Designing a nanobody against a Microbacterium DUF2958 protein

The starting design was a 114-residue nanobody set against a DUF2958 domain-containing protein from Microbacterium, whose sequence here may be just one domain. Every structure and outcome below was computed, and none was measured.

Target: MDHPLRTHRLIPADIELPALGSTEEVPAPDKVIHLRFFSTSGSAYWLLAEYDPETGLAFGFAEVVPGCGEWGCFSVAELSDLFVRRPFPVWIERDFFVTPKPFRCVTR

Starting nanobody: QVQLVESGGGLVQAGGSLRLSCAASGSTSSILATGWYRQAPGKQRELVAAITRSGKTVYADSVKGRFTLSRDNAKNTVYLQMNSLKPEDTAVYYCNVFLSGHYWGQGTQVTVSS

Numbering runs sequentially along each chain, without an antibody scheme. The nanobody's CDR2 lay along the target's V65 to E70 stretch, with A50, T52, K56 and V58 packing there and S54 hydrogen bonding to the target's E70. Its R53 reached a helix to form a salt bridge with the target's E78.

In CDR1, L32 rested on the target's V64 and L82. In CDR3, F98 met the target's A44 and V64, S100 sat among largely hydrophobic target residues, and Y103 leaned on the target's V84. Each trial made one mutation in the best design so far.

Trial 1. R53Q, in CDR2, was predicted to destabilize the complex severely. Arginine had formed the salt bridge to the target's E78, and without it the nanobody could not be placed with confidence. Glutamine is shorter and uncharged, so it probably could not replace that attraction.

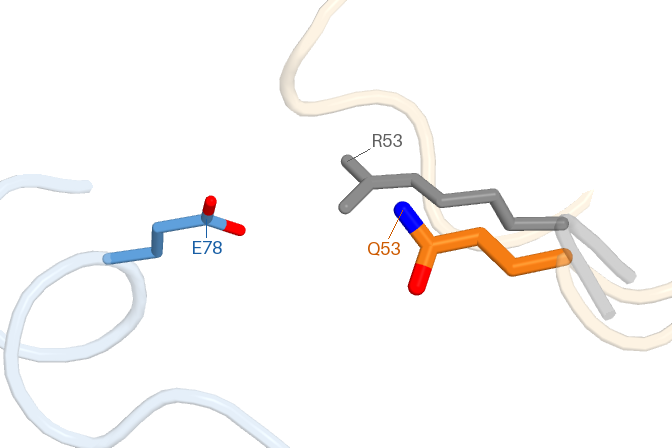
R53Q beside the target's E78, with the old side chain in gray, the new one in orange and target residues in blue. Here and below, any dashes link polar atoms that lie close in one sampled model; a bond that most other predictions lack is treated as absent in the text.

Trial 2. With K56D, also in CDR2, predicted affinity fell sharply. Lysine had packed on the target's C68 and E70 and hydrogen bonded to the backbone of G69. The variant had no reliable placement, but aspartate lacks lysine's reach and would likely bring negative charge near the target's E70.

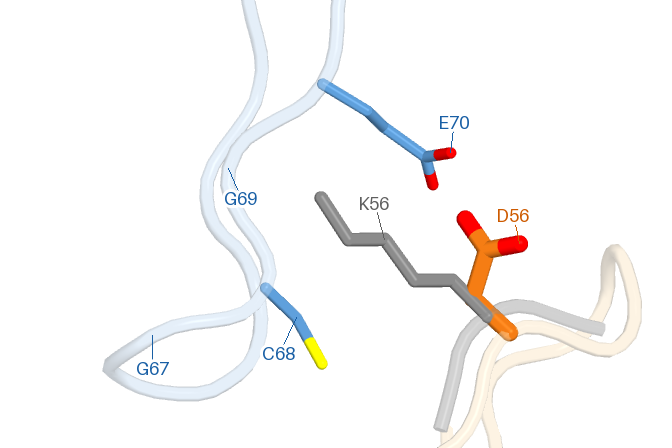
K56D laid onto the earlier design's pose, with the target's G67, C68, G69 and E70.

Trial 3. T52I, in CDR2, outperformed the starting design in silico by a wide margin. Threonine had packed only on the target's C68, whereas isoleucine also reached V65 and E70, although the nanobody's K56 stopped packing on E70. Trading a hydroxyl for more hydrocarbon plausibly covered this patch better while keeping threonine's branch near the backbone. T52I was carried forward.

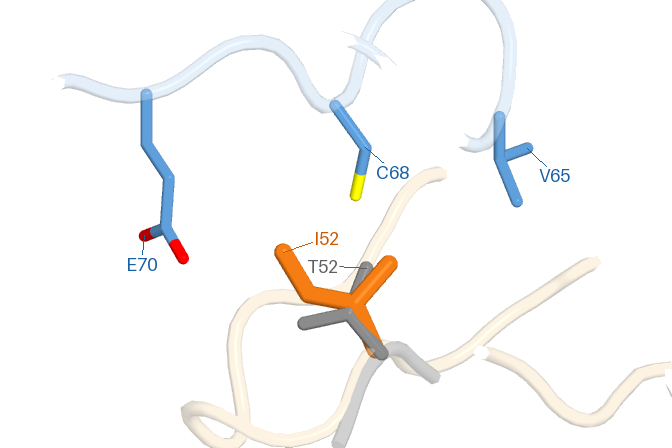
T52I with the target's V65, C68 and E70.

Trial 4. F98L, in CDR3, was predicted to be highly damaging. The phenylalanine ring had rested on the target's A44 and V64, and the leucine variant settled into no convincing position. Leucine is hydrophobic too, which suggests that the ring's size or flat face mattered.

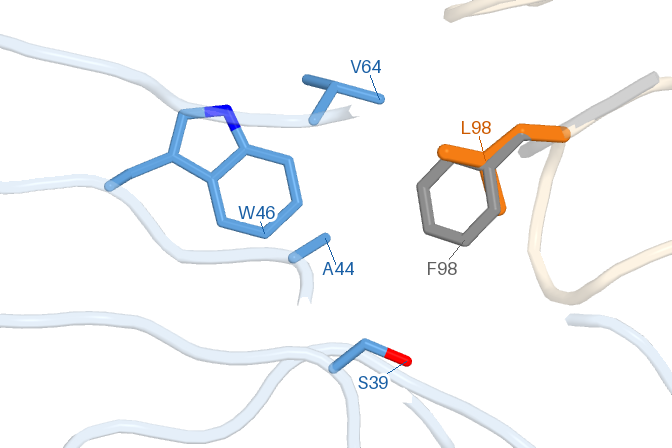
F98L laid onto the earlier design's pose, with the target's S39, A44, W46 and V64.

Trial 5. V58W, in CDR2, brought a large decrease in predicted affinity. Valine had made a compact contact with the target's C68. The model was unsure where the variant belonged, perhaps because tryptophan's double ring was too bulky to sit beside this target loop.

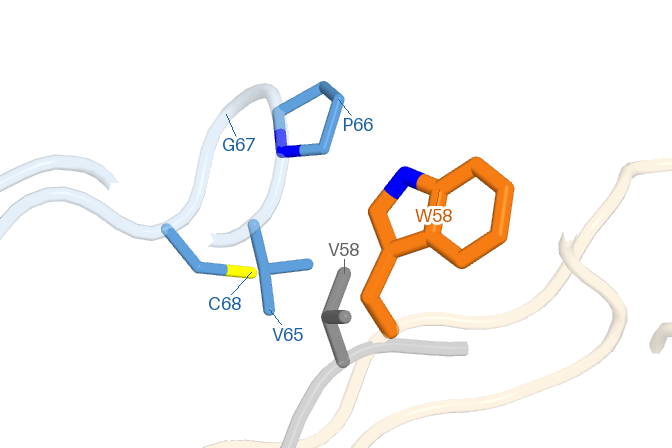
V58W with the target's V65, P66, G67 and C68.

Trial 6. S54A, in CDR2, badly underperformed the best design so far in silico. Serine had hydrogen bonded to the target's E70, and the alanine variant gave no dependable complex. The two residues differ only by a hydroxyl, so that hydrogen bond was probably important.

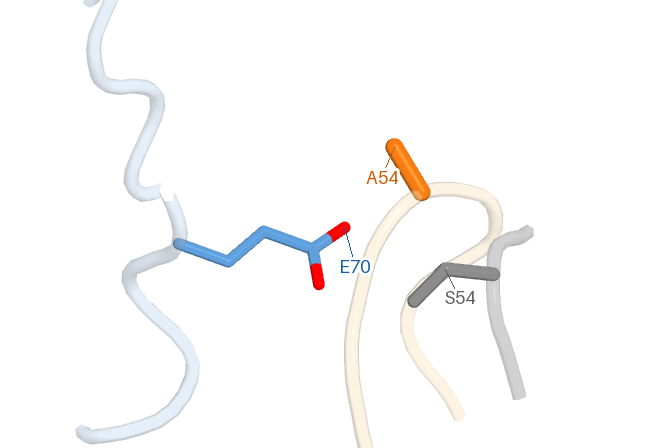
S54A laid onto the earlier design's pose, with the target's E70.

Trial 7. S100T, in CDR3, was predicted to destabilize the complex greatly. Serine had packed on the target's L82, V90, W91 and I92 and hydrogen bonded to the backbones of V84 and V90, while its own backbone bonded to the target's S39. Threonine left the binding arrangement uncertain. It keeps the hydroxyl, but its extra methyl may not have fitted such close surroundings.

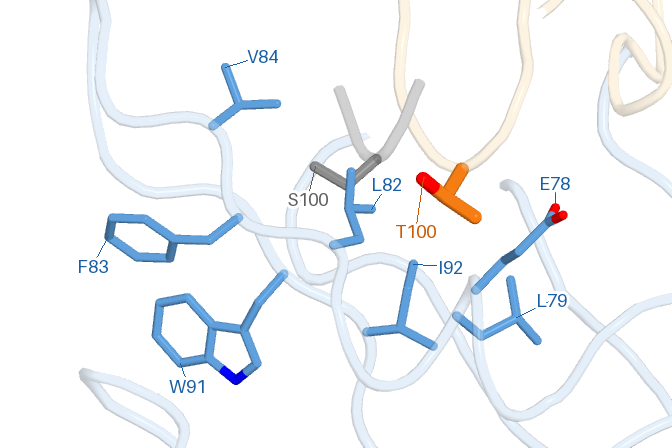
S100T with the target's E78, L79, L82, F83, V84, W91 and I92.

Trial 8. Predicted affinity fell steeply with S30A, in CDR1. Serine had only grazed the target's E78 and L82, yet the variant could not be positioned reliably. Such faint contacts do not explain the loss, though the hydroxyl may have helped shape the nanobody's loop.

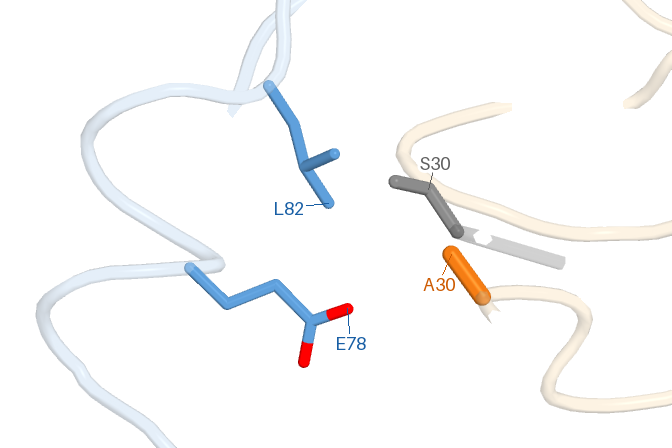
S30A with the target's E78 and L82.

Trial 9. G101S, in CDR3, was predicted to be very damaging. Glycine had just brushed the target's V84 and V90, and serine yielded no trustworthy placement. The contacts again say little. Glycine allows backbone angles that other residues resist, which may have helped seat the neighboring S100.

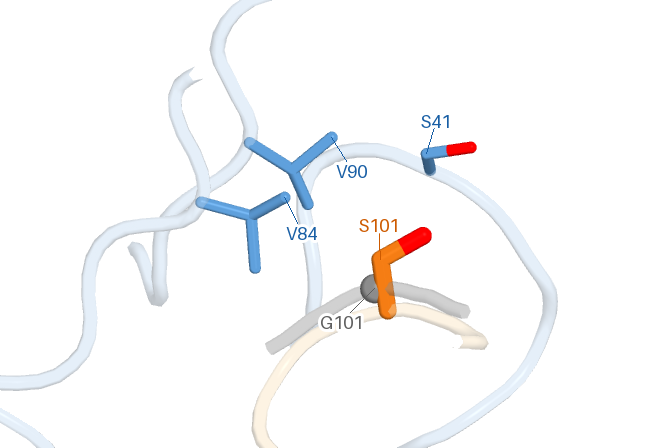
G101S with the target's S41, V84 and V90.

Trial 10. R53S, in CDR2, decreased predicted affinity drastically. Arginine's salt bridge to the target's E78 was removed again, and again no clear binding arrangement emerged. Serine and glutamine are both polar but neutral, so together they suggest a need for a long, positively charged side chain.

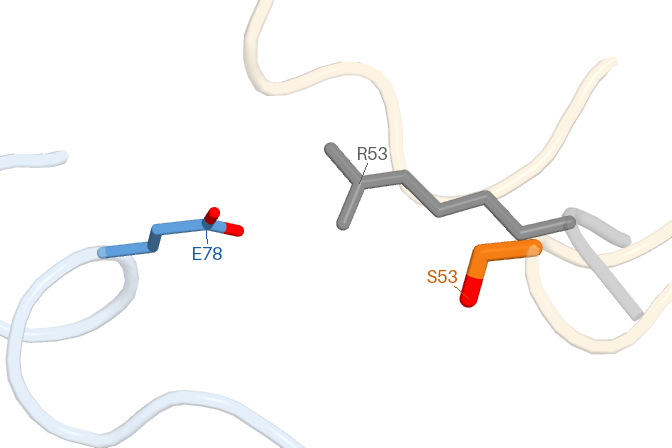
R53S beside the target's E78.

Trial 11. L32F, in CDR1, plainly underperformed in silico. In the best design so far, leucine packed on the target's W46, V64 and L82. Phenylalanine kept those contacts and added the target's E78 and L79, so touching more residues did not help. The ring may have crowded the site or disturbed E78, the partner of the nanobody's R53.

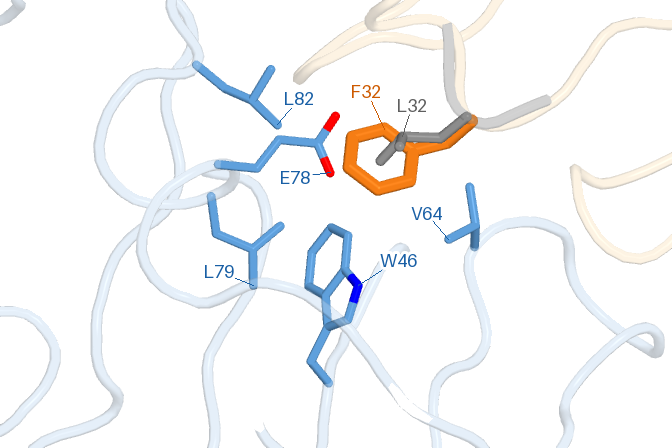
L32F with the target's W46, V64, E78, L79 and L82.

Trial 12. L32P was predicted to destabilize the complex heavily. Leucine's packing on the target's W46, V64 and L82 gave way to an unresolved placement. Proline has less reach and restricts the backbone, so it may have both underfilled the site and bent CDR1.

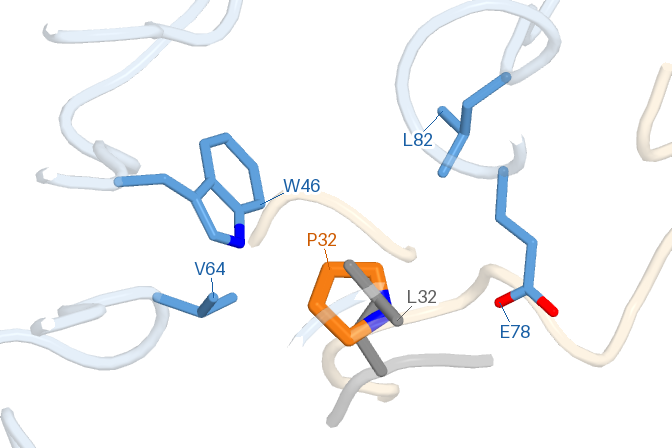
L32P with the target's W46, V64, E78 and L82.

Trial 13. K56Y, in CDR2, sent predicted affinity far down. Lysine still packed on the target's C68 and bonded to the backbone of G69, whereas the tyrosine variant found no assured position. Like aspartate, tyrosine lacks a flexible chain with a positive tip, which may be what suited this spot.

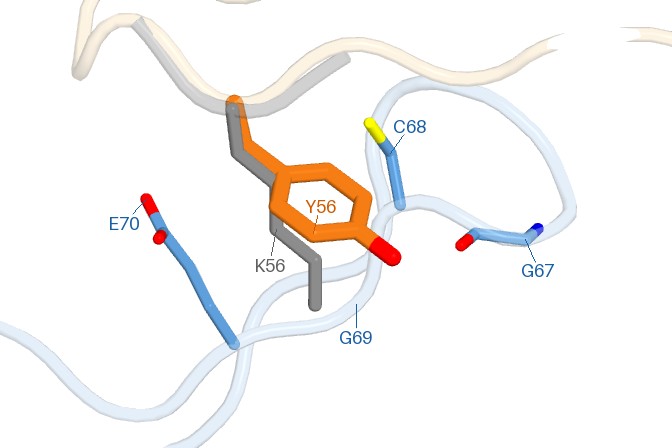
K56Y laid onto the earlier design's pose, with the target's G67, C68, G69 and E70.

Trial 14. F98I, in CDR3, underperformed by a long way in silico. With the ring taken off the target's A44 and V64, the complex could not be modelled confidently. Isoleucine fared as leucine had, strengthening the inference that a smaller aliphatic group could not cover this surface.

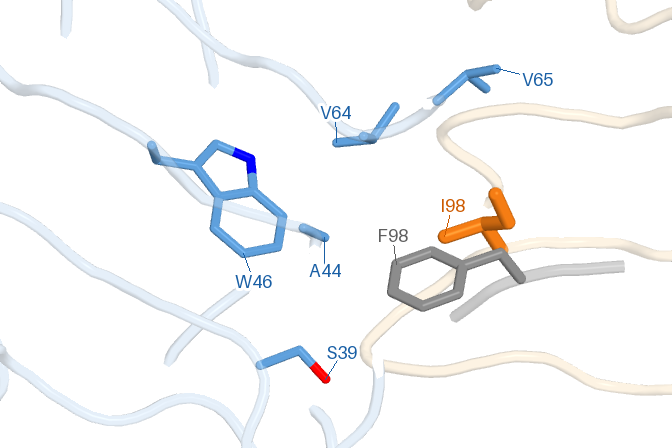
F98I with the target's S39, A44, W46, V64 and V65.

Trial 15. I52L, in CDR2, was predicted to be severely damaging. Isoleucine had packed on the target's V65, C68 and E70, but its isomer left the nanobody's position in doubt. Leucine branches one carbon farther from the backbone than isoleucine or threonine, so shape probably counted as well as hydrophobicity.

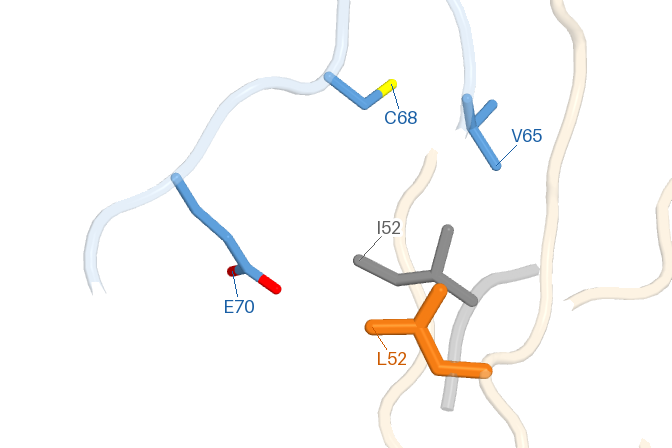
I52L with the target's V65, C68 and E70.

Trial 16. Predicted affinity decreased greatly with V58G, in CDR2. Valine had packed on the target's C68, and the glycine variant produced no credible arrangement. Removing the side chain may have left a gap or made the nanobody's backbone too flexible.

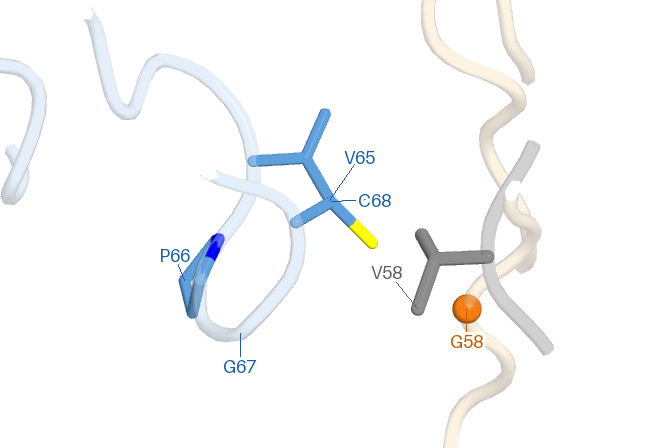
V58G with the target's V65, P66, G67 and C68.

Trial 17. Y103I, in CDR3, was predicted to be plainly advantageous. Tyrosine and isoleucine both packed on the target's V84, so the contacts alone do not explain the gain. A compact aliphatic group may simply have nested better against valine. Y103I joined T52I in the best design so far.

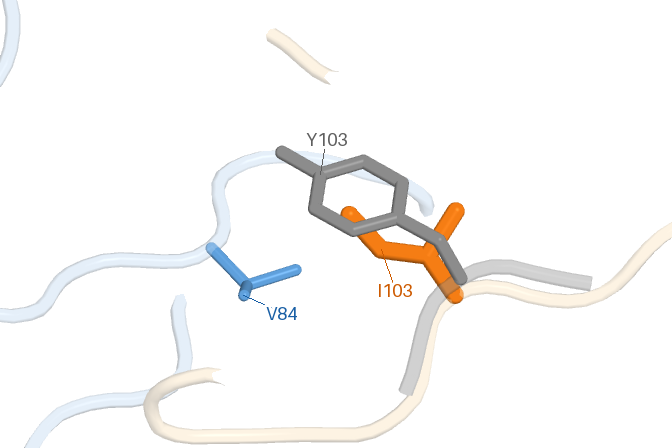
Y103I beside the target's V84.

Trial 18. With S54K, in CDR2, predicted affinity fell dramatically. Serine's hydrogen bond to the target's E70 was given up, and no firm placement followed, even though lysine can pair with glutamate. Taken with the alanine result, this suggests the position needed a short hydrogen bond donor.

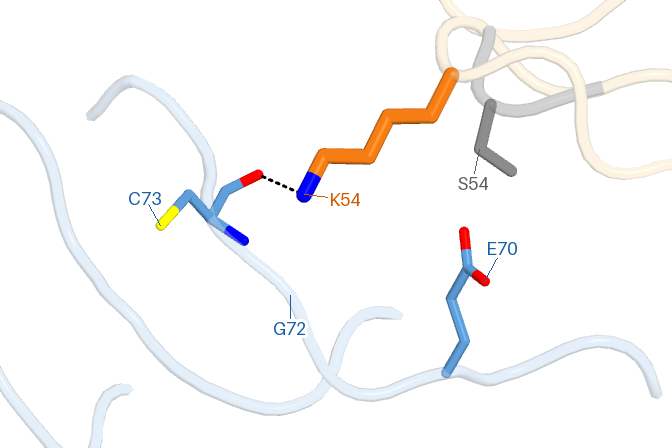
S54K with the target's E70, G72 and C73.

Trial 19. V58S, in CDR2, was predicted to be tolerated, with little change either way. Valine had packed on the target's G67 and C68. Serine kept G67, lost C68 and hydrogen bonded to the backbone of P66, perhaps an even trade. Set beside tryptophan and glycine, it suggested that a small side chain, polar or not, suited this position. Valine was retained.

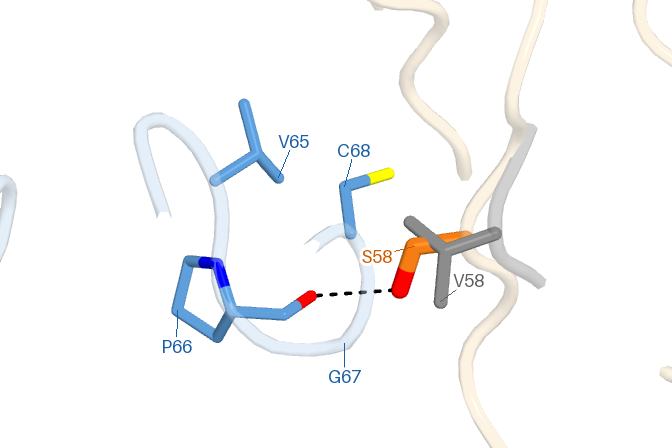
V58S with the target's V65, P66, G67 and C68.

The best design overall carried T52I and Y103I. It far outperformed the starting design in silico, and its interface was predicted with confidence. In that final model, I52 packed on the target's C68 and E70, though its earlier contact with V65 was no longer seen.

Final nanobody: QVQLVESGGGLVQAGGSLRLSCAASGSTSSILATGWYRQAPGKQRELVAAIIRSGKTVYADSVKGRFTLSRDNAKNTVYLQMNSLKPEDTAVYYCNVFLSGHIWGQGTQVTVSS

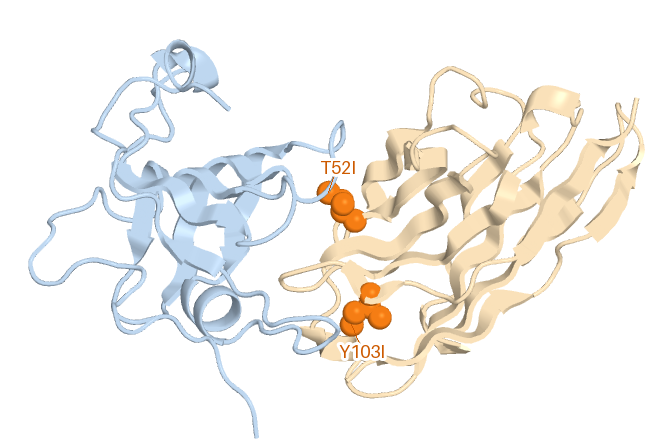
The whole final complex, with the target in pale blue, the nanobody in pale orange and the side chains at 52 and 103 as orange spheres.

Against this target, the predictions favor a closely fitted CDR2. That means isoleucine at 52 on the target's C68 and E70, a long, positive arginine at 53 for E78, serine's hydroxyl at 54 for E70, and lysine at 56 for C68 and the G69 backbone. Position 58 takes a small side chain such as valine or serine. A50 sits on the target's V65 but was never varied.

In the other loops, they favor leucine at 32 against the target's W46, V64 and L82, an aromatic ring at 98 over A44 and V64, and isoleucine at 103 on V84. A small serine at 100 suits the tight site around the target's L82, V90, W91 and I92. The nanobody's S30 and G101 appear worth keeping despite their faint contacts.

The predictions argue against removing the positive charge at 53 or 56, losing the hydroxyl at 54, adding bulk at 32, 58 or 100, and placing proline at 32 or glycine at 58. Even conservative swaps call for care, since leucine at 52 or 98 and threonine at 100 each caused a large predicted loss.